The target is an L,D-transpeptidase from Cyanophyceae, with the sequence: MARAIYTLKQSDQRWIQVDLSEQNLIAWEGNKPVYAVTISSGKRSTPTLVGTFKVQTKHRKTRMRGPGYNVPNVPHTMYYYRGYAIHGAYWHKKFGTPVSHGCVNVAPNHAKWIFEWASVGTPVIVKK

The starting design is a helical minibinder of 85 residues: EDEDEEEKLKEISKMAEKEFKGEFKTKFQFKVVNKVLMKYLKKLKLSKTHVRAALNLLVTATENLKDKKDIEKMVDKVVDKLFLQ

The site lies mainly on the target strands carrying Gln23 to Trp28 and Lys32 to Thr38, with Glu22 in an adjoining loop and Lys9 and His110 in helices. At the start, helix 3 of the binder runs along target Pro33 to Thr38, while helix 4 reaches target Asp19, Glu22, Ile26 and Pro33. All structures and outcomes described here are computational predictions rather than measured results. Each round modifies the running best, initially the starting design, and is compared with it.

Round 1 makes the edit N56E in helix 3, which the calculation strongly disfavors. Binder Asn56 hydrogen bonds to the backbone of target Ala36, and with glutamate the binder can no longer be placed reliably. An amide can donate a hydrogen bond whereas a carboxylate cannot, which may explain the loss.

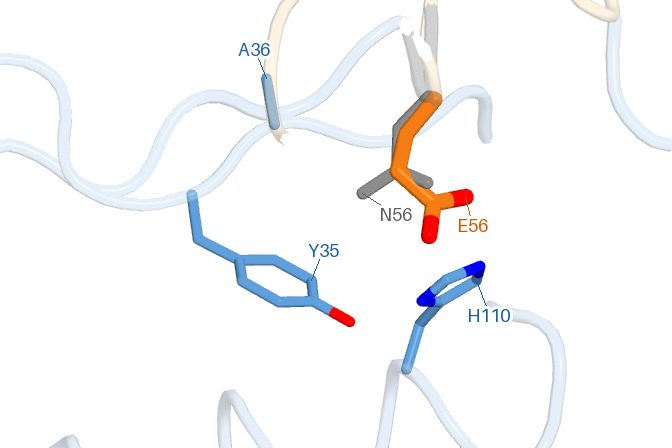
N56E laid onto the earlier pose, with the old side chain in gray, the new one in orange and target Tyr35, Ala36 and His110 in blue. These views use one predicted model apiece and draw its polar contacts as dashes; the text counts only contacts that most of the models share.

In round 2, N56W with L57I is predicted to be strongly deleterious. Before the edits, Asn56 bonds to the target backbone and Leu57 rests against target Ala36 and Val37; afterwards the binding mode is uncertain. A bulky indole or a β-branched side chain could fit poorly against the strand, but their effects are not separated.

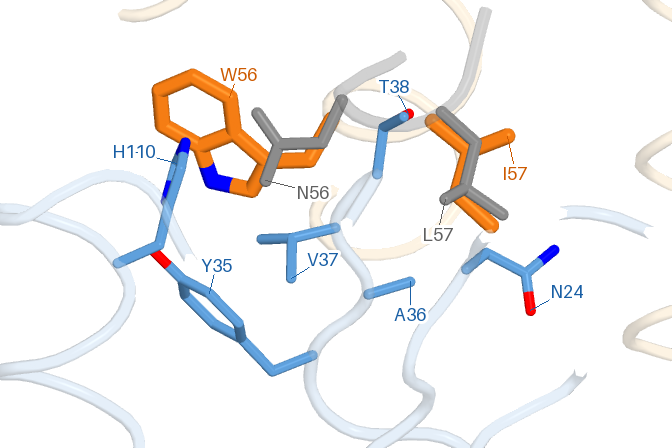
N56W and L57I with target Asn24, Tyr35, Ala36, Val37, Thr38 and His110.

Round 3 tests T60S in helix 3; it is predicted to be neutral and is not kept. Binder Thr60 both touches target Thr38 and hydrogen bonds to it, while serine keeps only the contact. Neither that bond nor the threonine methyl group seems to contribute much in this background.

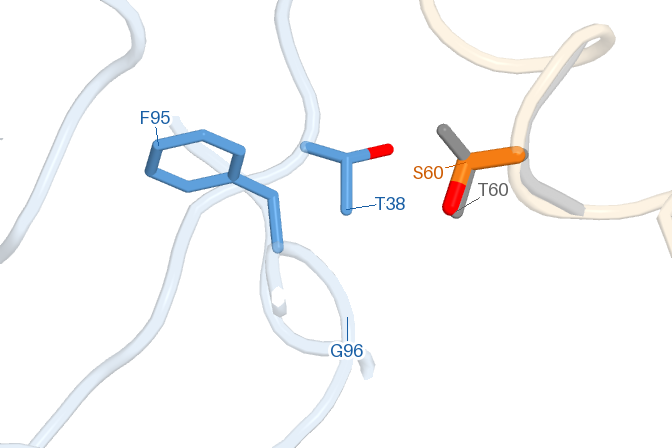
T60S beside target Thr38, Phe95 and Gly96.

The calculation strongly disfavors A53D, the edit of round 4. Ala53, in helix 3 of the binder, sits against target Tyr35, and the aspartate variant has no well-defined placement. A larger, charged group probably finds too little room and too little water where the helix approaches the strand.

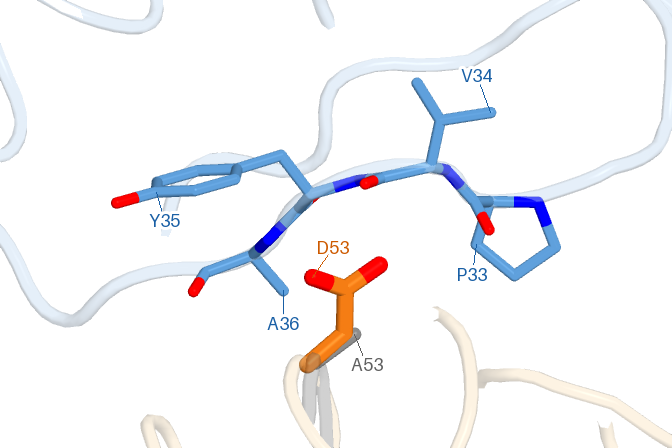
A53D superposed on the earlier pose, with target Pro33 to Ala36.

Round 5 introduces L82V in helix 4, with a strongly deleterious predicted effect. Binder Leu82 makes nonpolar contact with both Ile26 and Pro33 of the target, and the valine variant gives no dependable complex. Valine is also hydrophobic, but it may be too short to span the two strands.

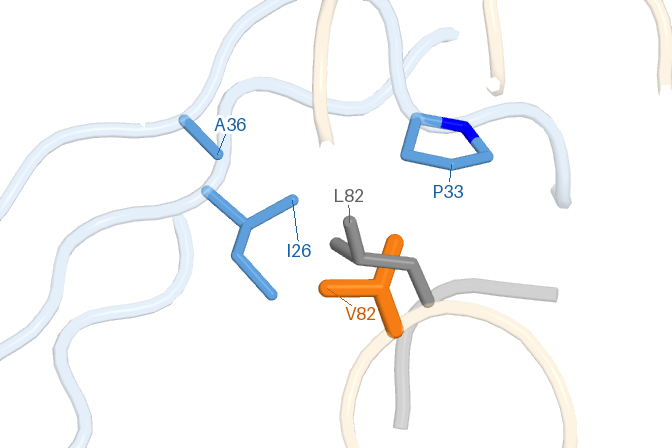
L82V near target Ile26, Pro33 and Ala36.

In round 6, H50E in helix 3 is strongly favored by the calculation, and the variant becomes the running best. Binder His50 lies against target Pro33, whereas Glu50 only grazes Lys32 and Pro33. A negative charge near the lysine could help, but no salt bridge is modelled, and these faint contacts do not account for so large a gain.

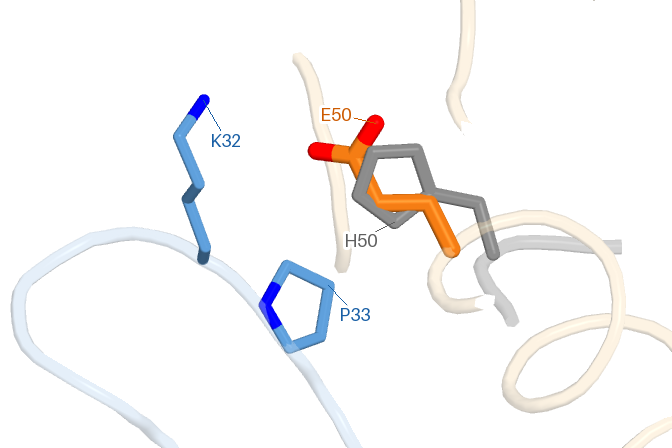
H50E next to target Lys32 and Pro33.

Round 7 adds A53I, which is predicted to be strongly deleterious. Where alanine meets only target Tyr35, isoleucine also meets Val34 and Ala36. Binder Leu57 gains contact with target Asn24 and binder Thr60 gains a hydrogen bond to Thr38, but binder Thr49 leaves Val34. The extra bulk may shift the helix, and a wider set of contacts need not mean a better design.

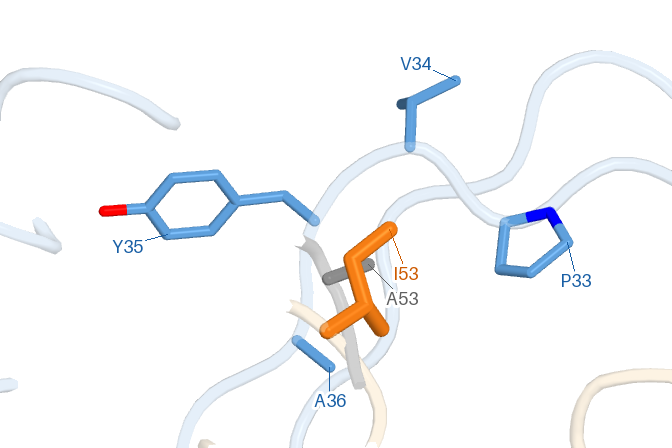
A53I facing target Pro33, Val34, Tyr35 and Ala36.

E50Y, in round 8, is disfavored by the calculation. Tyrosine lies more fully against target Lys32 and Pro33 than glutamate does, yet it gives up the negative charge. Together with the histidine result, this suggests that covering the patch with a ring is worth less than placing a carboxylate near it.

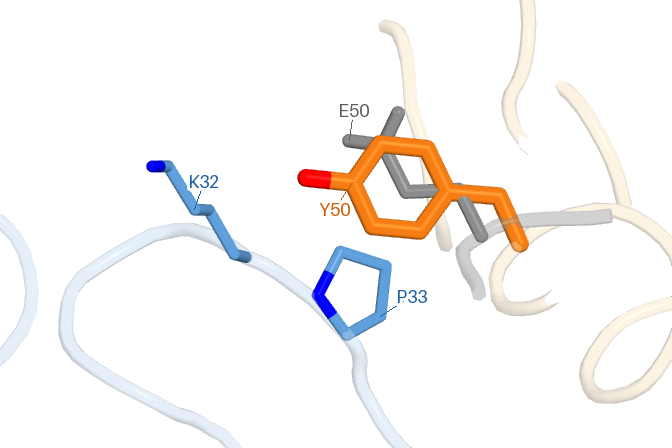
E50Y with target Lys32 and Pro33.

Round 9 combines E50Y with N56V, and the pair is predicted to be strongly deleterious. The binder's position becomes uncertain, so new contacts cannot be assigned. Since E50Y alone costs less, the further loss points to N56V, plausibly because valine has no side-chain group to bond with the backbone of target Ala36.

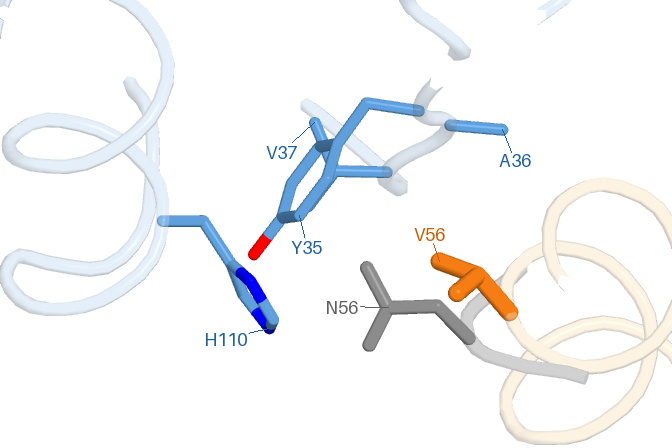
N56V among target Tyr35, Ala36, Val37 and His110.

Round 10 makes the edit E50D, which is strongly disfavored by the calculation. The light contact of Glu50 with target Lys32 and Pro33 gives way to an unresolved binding mode. Aspartate keeps the charge but is one methylene shorter, so charge alone is insufficient. The longer reach of glutamate, or its greater tendency to form helices, may matter.

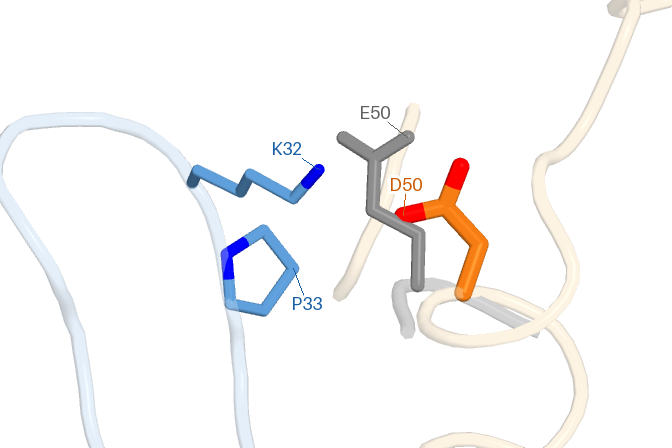
E50D alongside target Lys32 and Pro33.

For L57R, in round 11, the predicted effect is strongly deleterious. Binder Leu57 covers the nonpolar side chains of target Ala36 and Val37, and no trustworthy arrangement emerges with arginine. A long, charged side chain probably suits this patch poorly.

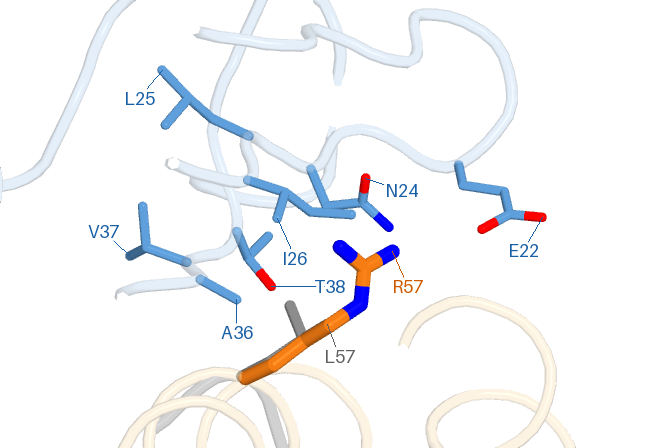
L57R overlaid on the earlier pose, with target residues including Asn24, Ile26, Ala36 and Val37.

Round 12 tests L57D, and the calculation strongly disfavors it. The leucine contacts with target Ala36 and Val37 are again replaced by an uncertain placement. As both charges fare badly, loss of hydrophobic contact is a likelier cause than a particular repulsion.

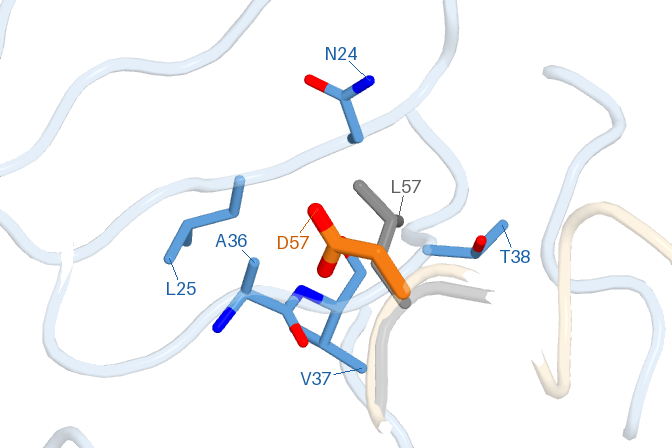
L57D laid onto the earlier pose, with target Asn24, Leu25 and Ala36 to Thr38.

In round 13, L57A is predicted to be strongly deleterious, and the complex is again poorly defined. Alanine adds no charge, is unlikely to clash and suits a helix. The result therefore suggests that the nonpolar bulk of leucine against target Ala36 and Val37 is itself needed.

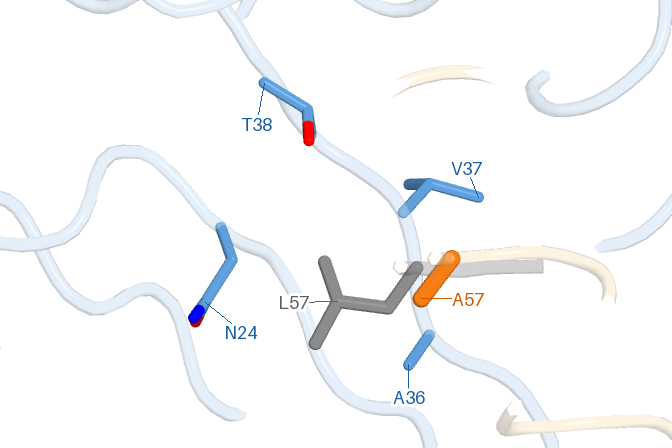
L57A opposite target Asn24, Ala36, Val37 and Thr38.

Round 14 introduces A61K in helix 3, which is predicted to be beneficial and joins Glu50 in the running best. Ala61 has no persistent target contact, whereas lysine hydrogen bonds to target Asn24 and the backbone of Glu22. Binder Leu57 also gains contact with Asn24, while binder Lys81 stops resting against Glu22. The long side chain appears to bring a donor to polar groups that alanine cannot reach.

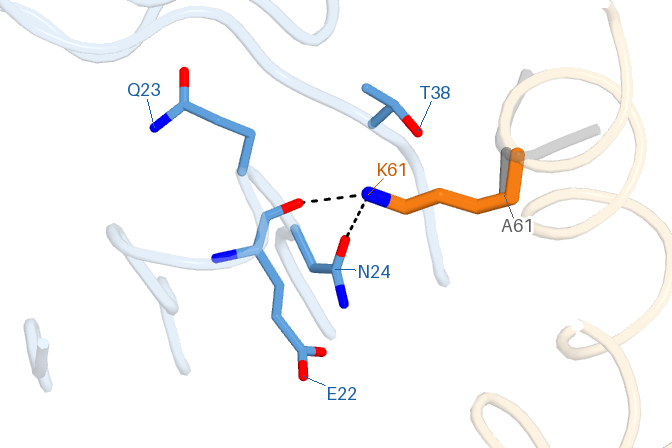
A61K with target Glu22, Gln23, Asn24 and Thr38.

T49V and L57Y, made together in round 15, are disfavored by the calculation. Val49 touches target Val34 as threonine does, and Tyr57 keeps the leucine contacts while adding a hydrogen bond to target Asn24. Binder Ala53 gains contact with Val34, but Lys61 loses both its hydrogen bonds and Lys81 leaves target Ile26. Tyrosine may displace Lys61 from Asn24, although neither edit is tested alone.

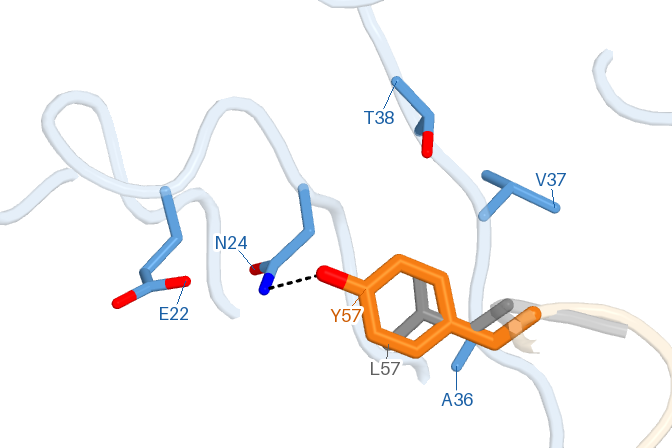
L57Y near target Glu22, Asn24 and Ala36 to Thr38.

Round 16 pairs K61V with F83R, a combination predicted to be strongly deleterious. Val61 loses the lysine hydrogen bonds and merely brushes target Thr38. In helix 4, the contact of Phe83 with target Pro33 is exchanged for an arginine near the similarly charged target Lys9. Binder Leu84 now meets Pro33, but the Asn56 bond to target Ala36 disappears, as do the contacts of Leu57 with target Asn24 and Lys81 with target Ile26. Either edit could drive this rearrangement.

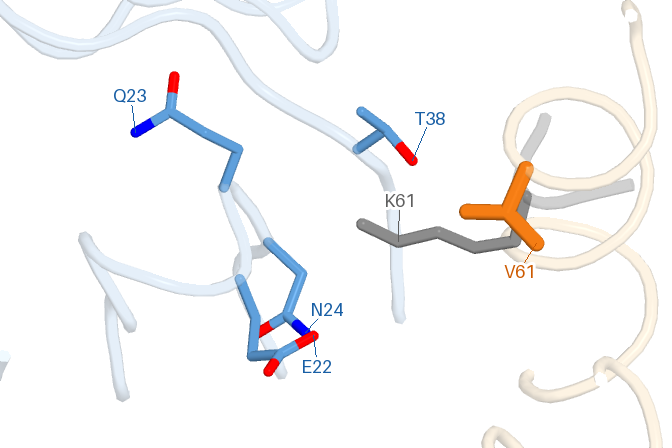
K61V beside target Glu22, Gln23, Asn24 and Thr38.

In round 17, E1D with K81I is favored by the calculation, and both edits are kept. Binder position 1 lies in a loop, without lasting target contact before or after. Lys81 forms a salt bridge with target Asp19 and touches Ile26, but lies near target Lys127; Ile81 instead rests against Glu22. Relief of repulsion between the lysines may outweigh the lost salt bridge, though the gain cannot be assigned to one edit.

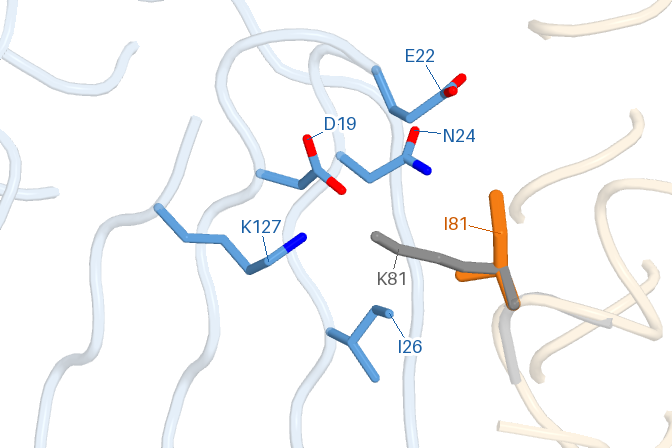
K81I with target Asp19, Glu22, Asn24, Ile26 and Lys127.

The best design overall carries E1D, H50E, A61K and K81I. It is strongly favored over the start, and its interface is predicted with confidence. Its sequence is: DDEDEEEKLKEISKMAEKEFKGEFKTKFQFKVVNKVLMKYLKKLKLSKTEVRAALNLLVTKTENLKDKKDIEKMVDKVVDILFLQ

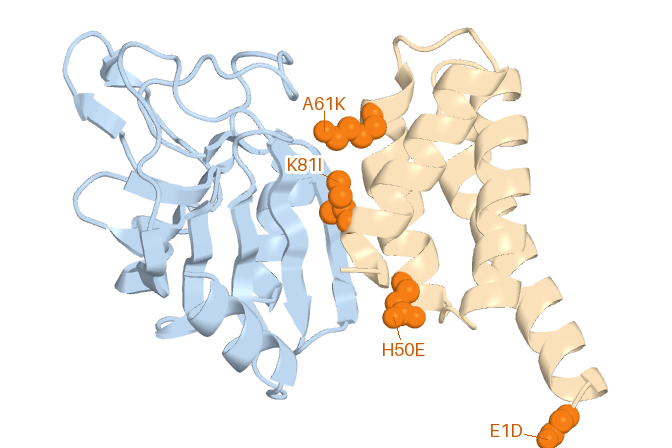
The final complex, with the target in pale blue, the binder in pale orange and side chains that differ from the start as orange spheres.

Against this target, the predictions favor a helix lying close along the strand from Pro33 to Thr38. On the binder, this means a small residue at 53 against target Tyr35, asparagine at 56 for the backbone of Ala36, and leucine at 57 over Asn24, Ala36 and Val37. On either side, they favor glutamate at 50 near target Lys32 and Pro33, and lysine at 61 as a donor to Glu22 and Asn24, while position 60 accepts threonine or serine. In helix 4, leucine at 82 spans target Ile26 and Pro33. The best design also has Phe83 on target Pro33, Ile81 against target Glu22 and Lys77 in a salt bridge with that glutamate, although their separate contributions are untested.

The predictions argue against bulk or charge at binder position 53, replacing the amide at 56, charged or truncated side chains at 57, valine at 82, and aspartate or a ring at 50. More tentatively, they favor keeping positive charges away from target Lys9 and Lys127.